The binder, a nanobody, covers a patch of beta strands and an adjoining loop on a DUF6515 family protein from Runella sp., shown here as what may be a single domain. This surface mixes aliphatic and aromatic side chains with polar and acidic ones.

Target: MYVGGIPYFYYSGMFYRSYNNNQYEVIRPPIGAVVTELPADAQGVIVDGDEYFLSYGTYYRAYVNENHQLVYEVVGEQ

Starting nanobody: QVQLVESGGGSVQAGGSLRLSCAASGSFFSIYITGWYRQAPGKQRELVAAIFHNTSSLYADFVKGRFTISRDNAKNTVYLQMNSLKPEDTAVYYCKARVQGEYQGGGMYDYWGQGTQVTVSS

Modelled complex:
């Protein structure tokens, strides 16, 4: 999965980047990344009338994609 | 373990209404997201509506204001009120819930109900 040409992995609510062939490091969620599930701790917040989900300082916005599936996009940091 | 049981399906004439229920039972700490999906024969399963922990909701564009999702936390039940039903709404309706396990900090798991048939005749 790529955002801005940078590969990332998403597992169990955390984002990872390959450090070398056999190692991964946790990274901040890339802006524009789209995932099919929120982190377990995500909580809803209202900002200027719009709902976001906040997890460890990262905002997600839920939407229904063109295939009628529920997805979540990383849209910002606190 | 968590079980989701859908009910409220049936047959109705076009323009009619139905109210679907999705009742959650079993051992869990909380339910984060509940969605209603539908699948007509030969079609992909598609989201109809979702309700989140904070009670906000989303709808697929084909709903066009006809359906309302809601939740009764005391009963661990999510409802889909379907009004102005059309023949193209005919499908098996499934609920899906994202559930936190028995304890705070427990794992997150997805569960599906077995489905309830909705048939809308012209």
């Amino acid at each position: 999965m790529y955002v801005g040409g940078i590969p990332y992995f998403y597992y169990s609510g955390m984002f990872y980047r390959s450090y070398n062939n056999n190692q991964y490091e946790v990274i901040r969620p890339p802006i524009g990344a789209v995932v099919t599930e929120l982190p377990a701790d995500a909580q809803g917040v209202i900002v200027d009338g719009d709902e976001y989900f906040l997890s460890y300082g990262t905002y997600y916005r839920a939407y229904v994609n063109e295939n009628h599936q529920l997805v979540y996009e990383v849209v910002g940091e606190q | 373990q968590v079980q989701l049981v859908e009910s409220g399906g049936g047959s109705v004439q076009a323009g009619g209404s139905l109210r679907l229920s999705c009742a959650a039972s079993g051992s869990f700490f909380s339910i984060y997201i509940t969605g209603w999906y539908r699948q007509a024969p030969g079609k992909q399963r598609e989201l109809v509506a979702a309700i989140f922990h904070n009670t906000s909701s989303l709808y697929a564009d084909f709903v066009k204001g006809r359906f309302t999702i809601s939740r009764d936390n005391a009963k661990n039940t999510v409802y889909l009120q379907m009004n102005s039903l059309k023949p193209e709404d005919t499908a098996v309706y499934y609920c899906k819930a994202r559930v936190q396990g028995e304890y705070q900090g427990g794992g997150m798991y997805d569960y599906w109900g077995q489905g309830t048939q909705v048939t809308v005749s012209s």

Every structure and effect on binding described here is computed, with no experiment behind it. Numbering is sequential along each chain. Mutated positions belong to the binder, and the residues they contact belong to the target.

The first step changes F to N at position 52 and L to F at position 58, both in CDR2. F52 rests against the target's F53 and A62, and L58 against A62, Y63 and V64. The modelled interface deteriorates. No reliable pose emerges, but a polar amide and a bulky ring may suit this hydrophobic patch poorly.

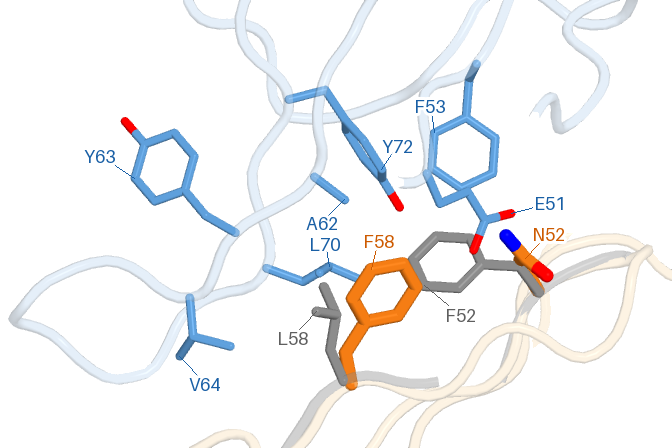
Positions 52 (F to N) and 58 (L to F) overlaid on the earlier pose, old side chains gray and new ones orange, with target F53, A62 and V64 in blue. In every panel, a dashed line is a polar contact in that particular model; the text follows the consensus of the predictions, so the two can differ.

Back on the starting design, F to A at position 52 removes the same ring, while S to P at position 56 replaces a serine that grazes E51. By the model, binding becomes less likely, and the pose is uncertain. Alanine may leave a gap, or proline may constrain the backbone.

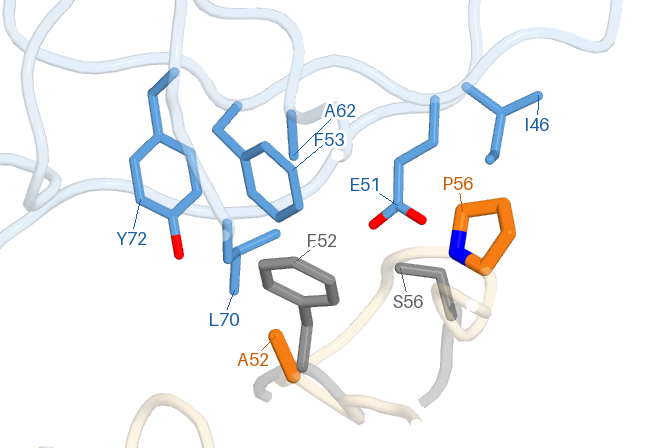
F to A at position 52 and S to P at position 56, overlaid near target E51 and F53.

Next, S to A at position 56, beside E51, accompanies R to A at position 98, where the CDR3 arginine hydrogen-bonds to the backbone of L38. The modelled interface deteriorates. Alanine cannot supply that side-chain bond, though without a dependable pose neither mutation can be blamed.

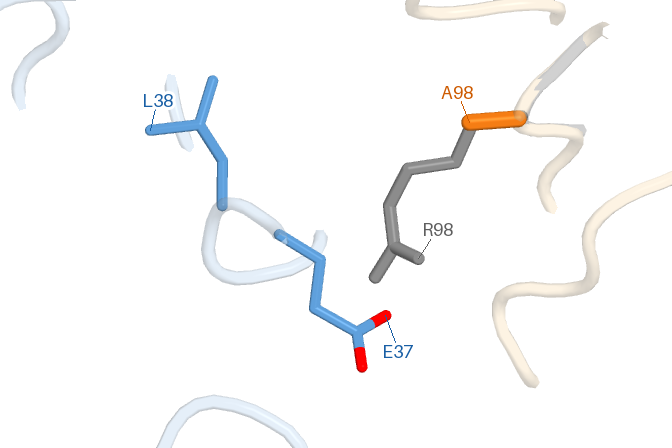
R to A at position 98, overlaid near target E37 and L38.

F to R at position 52, over F53 and A62, is paired with Y to I at position 59, which brushes V64. This variant is less likely to bind, by the model. Its placement is unresolved, but burying a charge there could be costly.

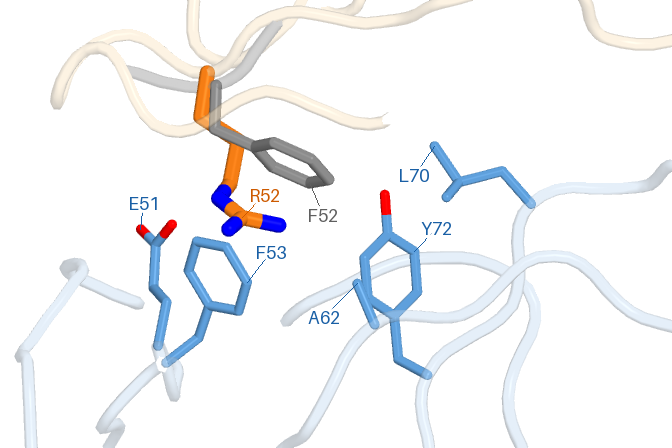
F to R at position 52, overlaid near target F53 and A62.

Y to K at position 32 alters a CDR1 residue that only skims A42. The modelled interface deteriorates and no clear pose results, which so light a contact does not explain.

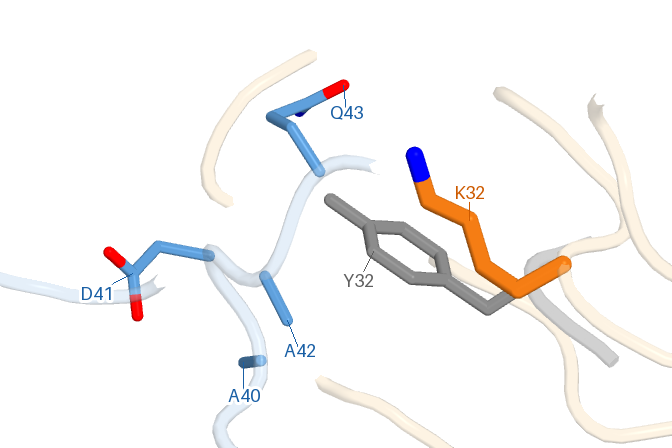
Y to K at position 32, near target A42 and Q43.

S to H at position 56, at the edge of E51, comes with L to A at position 58, which lies across A62, Y63 and V64. The model finds binding less likely and settles on no pose. Lost leucine packing is a plausible cause.

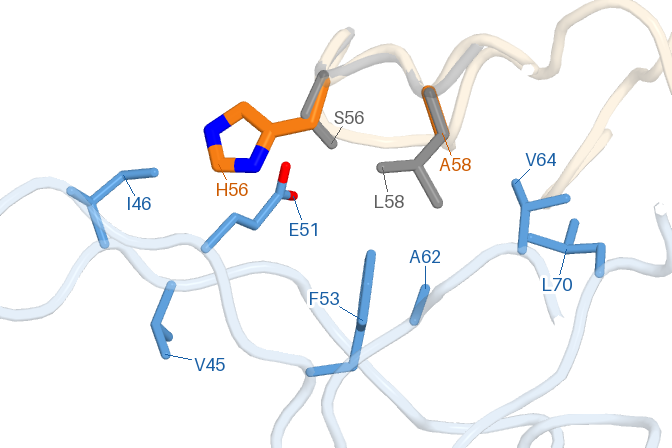
S to H at position 56 and L to A at position 58, overlaid near target E51, A62 and V64.

A to H at position 50 enlarges a residue in faint contact with L70. The modelled interface deteriorates. The geometry is uncertain, but there may be too little room for a polar ring.

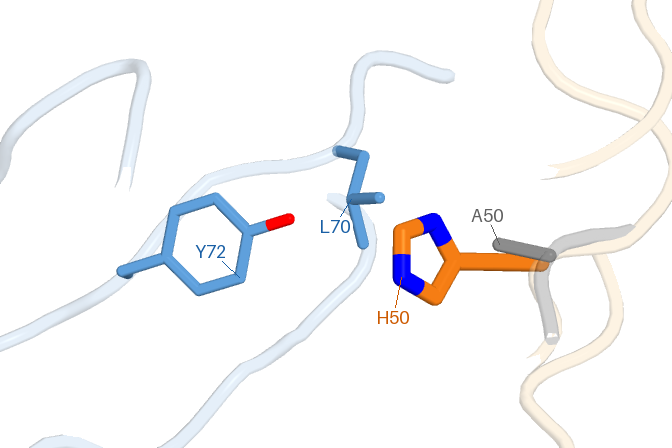
A to H at position 50, overlaid near target L70 and Y72.

The next step combines F to M at position 52, L to D at position 58 and R to N at position 98, altering the packing around A62 and the bond to L38. Predicted binding becomes less likely, with no trustworthy pose. A carboxylate facing hydrophobic residues is one suspect.

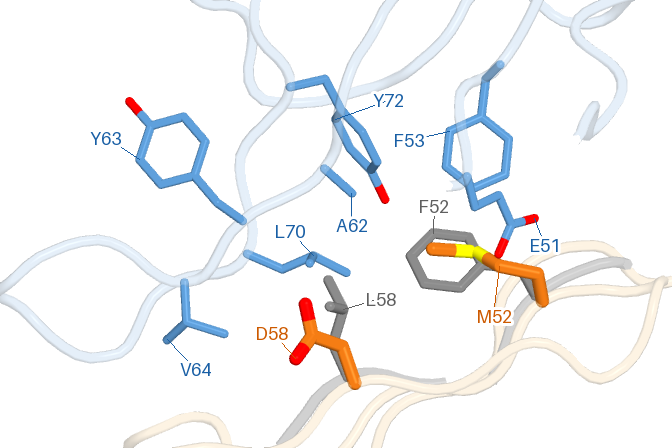
F to M at position 52 and L to D at position 58, overlaid near target F53, A62 and V64.

I to M at position 33, which leans on Y72, joins F to L at position 52, against F53 and A62. The modelled interface deteriorates. Both replacements stay hydrophobic, and no firm pose shows what is lost.

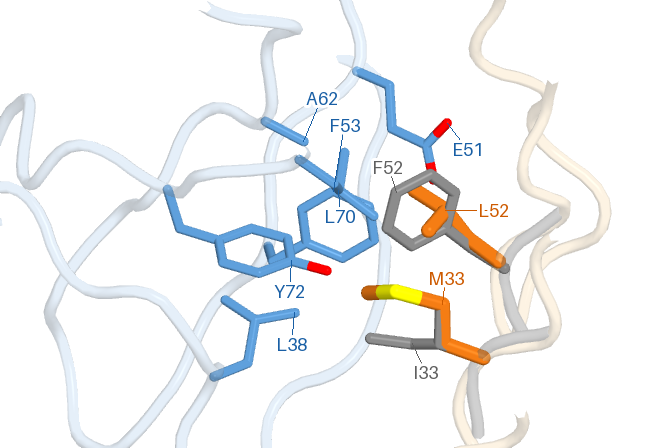
I to M at position 33 and F to L at position 52, overlaid near target F53 and Y72.

N to L at position 54 replaces a CDR2 asparagine lying against E51. The modelled interface improves, making this the best design so far. L54 reaches G44, V45 and I46 as well as E51, and its backbone hydrogen-bonds to E51. The binder's R98 also gains a bond to the backbone of P39. Leucine probably helps by covering a nonpolar surface that asparagine left unused.

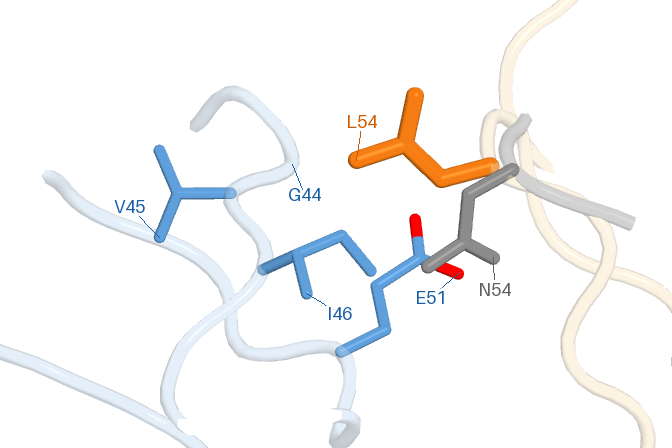
N to L at position 54 beside target G44, V45, I46 and E51, with the old binder overlaid on the new pose.

On that design, T to N at position 34, which has no lasting target contact, is combined with F to L at position 52, over F53 and A62. The result is more likely to bind, by the model, and both mutations stay. N34 makes no steady contact either, while L52 keeps the old partners and adds E51.

The binder's H53 now packs against G44 and bonds to its backbone, and A50 meets L70. Contacts from binder Y32 to Q43, I33 to F53 and R98 to P39 disappear. The smaller leucine may let CDR2 settle differently, but its earlier showing suggests that context matters.

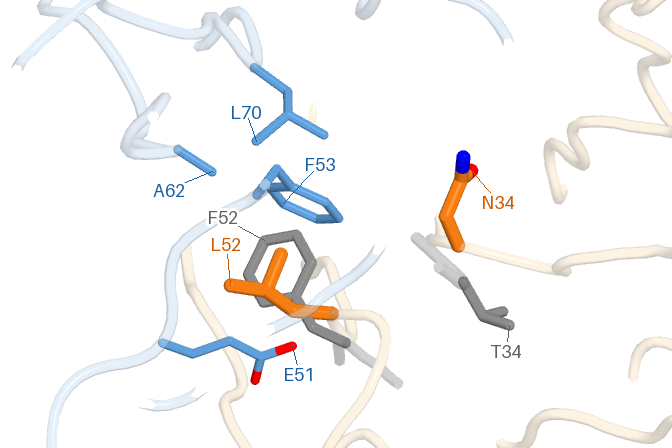
F to L at position 52 and T to N at position 34, with target E51, F53 and A62.

Then come Y to K at position 32, now without a steady partner, and T to G at position 55, whose backbone bonds to E51. The modelled interface improves, and both are carried forward. K32 hydrogen-bonds to Q43, and G55 keeps the backbone bond. The binder's I33 gains packing on F53 and Y72, while A50 leaves L70. Lysine alone was unfavorable in the starting design, so the gain may depend on glycine or on the remodelled surroundings.

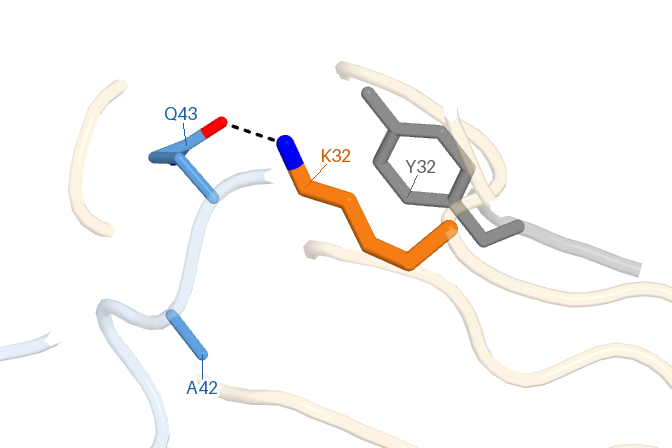
Y to K at position 32, with target A42 and Q43.

L to Y at position 52, L to Y at position 54 and G to M at position 55 enlarge the leucines covering F53 and I46 and the glycine bonded to E51. The modelled interface deteriorates sharply. No convincing pose remains, perhaps because the loop is overcrowded.

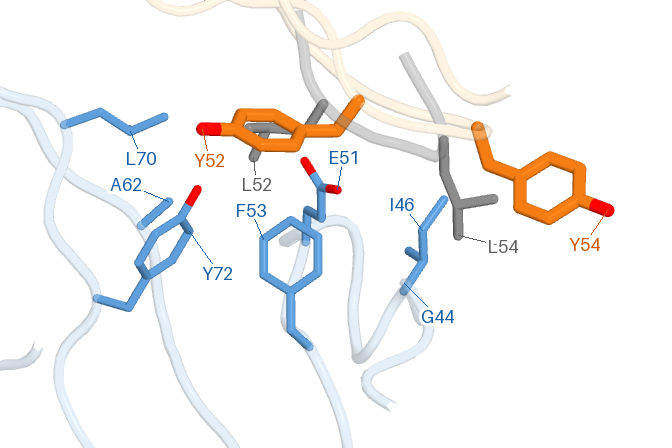
L to Y at positions 52 and 54, with target I46, E51 and F53.

The following step makes H to M at position 53, R to L at position 98 and G to L at position 101. The binder's H53 touches G44 and F53 and bonds to the G44 backbone and E51. R98 has a salt bridge with E37 and its bond to L38, while G101 has no regular partner. By the model, binding becomes more likely, and this is now the best design so far.

M53 loses the G44 bond but spreads across A42, Q43, G44 and F53, retaining its backbone bond to E51. Neither new leucine holds a target contact. The binder's E46 gains packing on H68, K32 loses its Q43 bond, and D110 no longer sits near the like-charged E37. Broader packing and less repulsion may outweigh the lost bonds, though no mutation is tested alone.

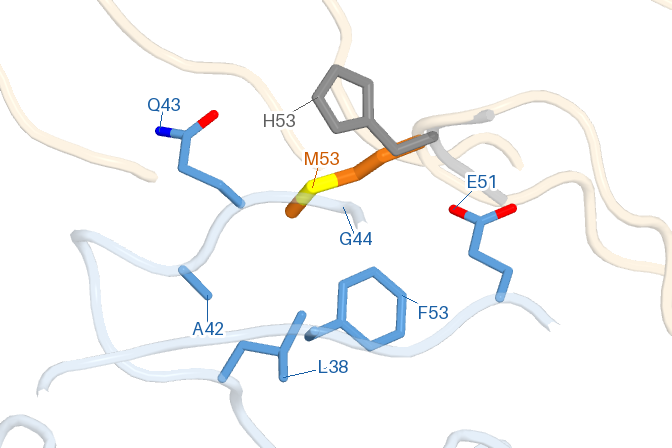
H to M at position 53, with target A42, Q43, G44 and F53.

S to K at position 56 replaces a serine now bonded to E51 through both side chain and backbone, and M to F at position 108 changes a CDR3 residue resting on A40. The modelled interface is essentially unchanged, so neither is kept. K56 forms a salt bridge with D50 but gives up the side-chain bond to E51, possibly an even trade. F108 still rests on A40.

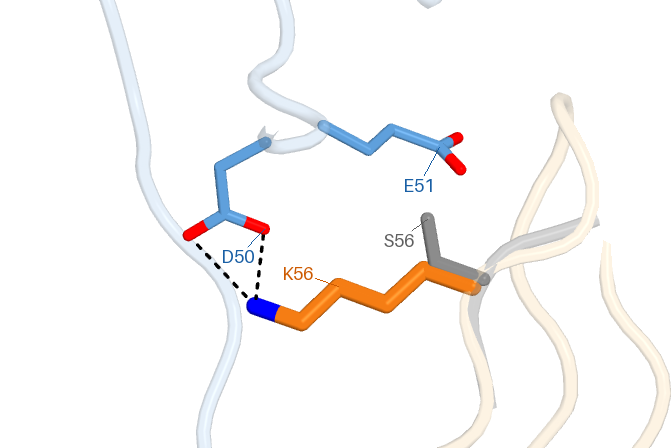
S to K at position 56, with target D50 and E51.

L to S at position 54, G to Y at position 55 and L to N at position 58 alter the packing on G44 through I46, a glancing contact with E51, and the packing on A62 and Y63. The variant is far less likely to bind, by the model. It has no credible pose, probably in part because polar residues replace both leucines.

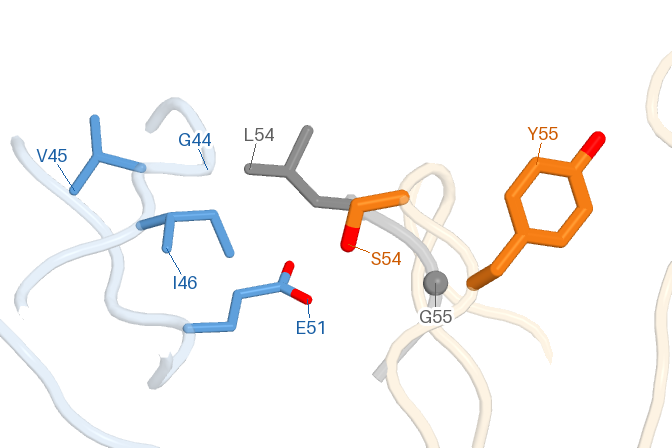
L to S at position 54 and G to Y at position 55, overlaid near target V45, I46 and E51.

I to L at position 33, on F53 and Y72, is tried with L to I at position 52, on E51, F53 and A62, and G to P at position 55, beside E51. The modelled interface deteriorates greatly, leaving the pose undetermined. Proline may distort the loop, or the altered branching may spoil the fit.

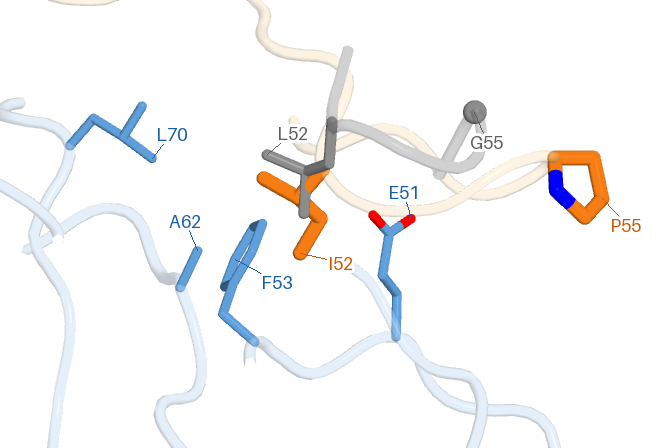
L to I at position 52 and G to P at position 55, overlaid near target E51 and F53.

M to F at position 108, against A40, is now made alone. Binding is about equally likely, by the model, and methionine stays. The ring touches the same alanine, so it apparently adds little.

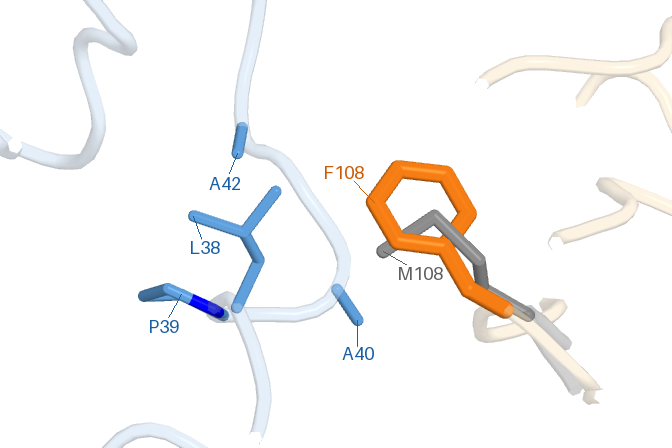
M to F at position 108, with target P39 and A40.

M to L at position 53, which spans A42 through G44 and F53, is paired with G to S at position 55, just touching E51. The modelled interface deteriorates. S55 remains marginal, and L53 keeps only the backbone bond to E51. Leucine seems to lack methionine's flexible reach, although serine may contribute.

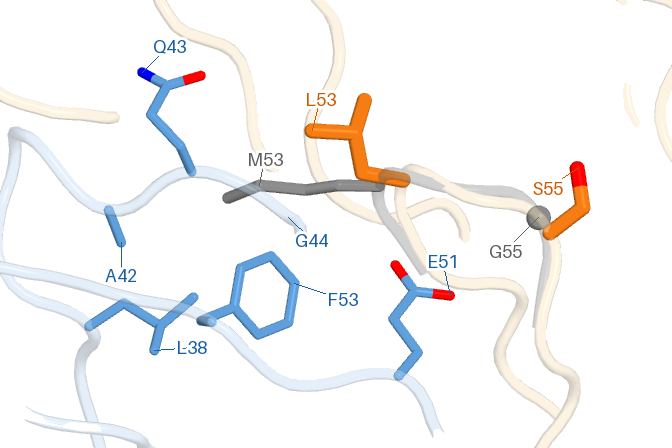
M to L at position 53 and G to S at position 55, with target A42, G44, E51 and F53.

The best design overall carries K32, N34, L52, M53, L54, G55, L98 and L101. Its predicted interface is confident and greatly improved over the start.

Final nanobody: QVQLVESGGGSVQAGGSLRLSCAASGSFFSIKINGWYRQAPGKQRELVAAILMLGSSLYADFVKGRFTISRDNAKNTVYLQMNSLKPEDTAVYYCKALVQLEYQGGGMYDYWGQGTQVTVSS

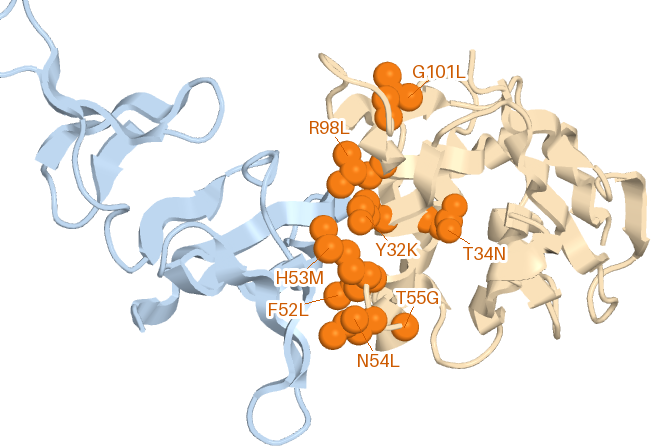
The final complex, target pale blue and binder pale orange, with side chains that differ from the start as orange spheres.

Against this target, the predictions favor a CDR2 that combines aliphatic packing with backbone hydrogen bonds to E51. The clearest evidence is for leucine at position 54, over the target's G44 through I46. Combined mutations also support leucine at 52 against F53 and A62, methionine at 53 reaching toward A42, and glycine at 55.

The binder's I33 and L58 supply further hydrophobic contact, S56 bonds to E51, and position 108 accepts methionine or phenylalanine over A40. Framework residues 45 to 47 and 60 to 62, never varied, hold the target around H68.

The predictions disfavor histidine at position 50 and, less certainly, polar or charged replacements for the CDR2 leucines, or bulk and proline at 55. Salt bridges at the rim appear optional: one is lost in a step that improves the modelled interface, and another is gained with no predicted benefit.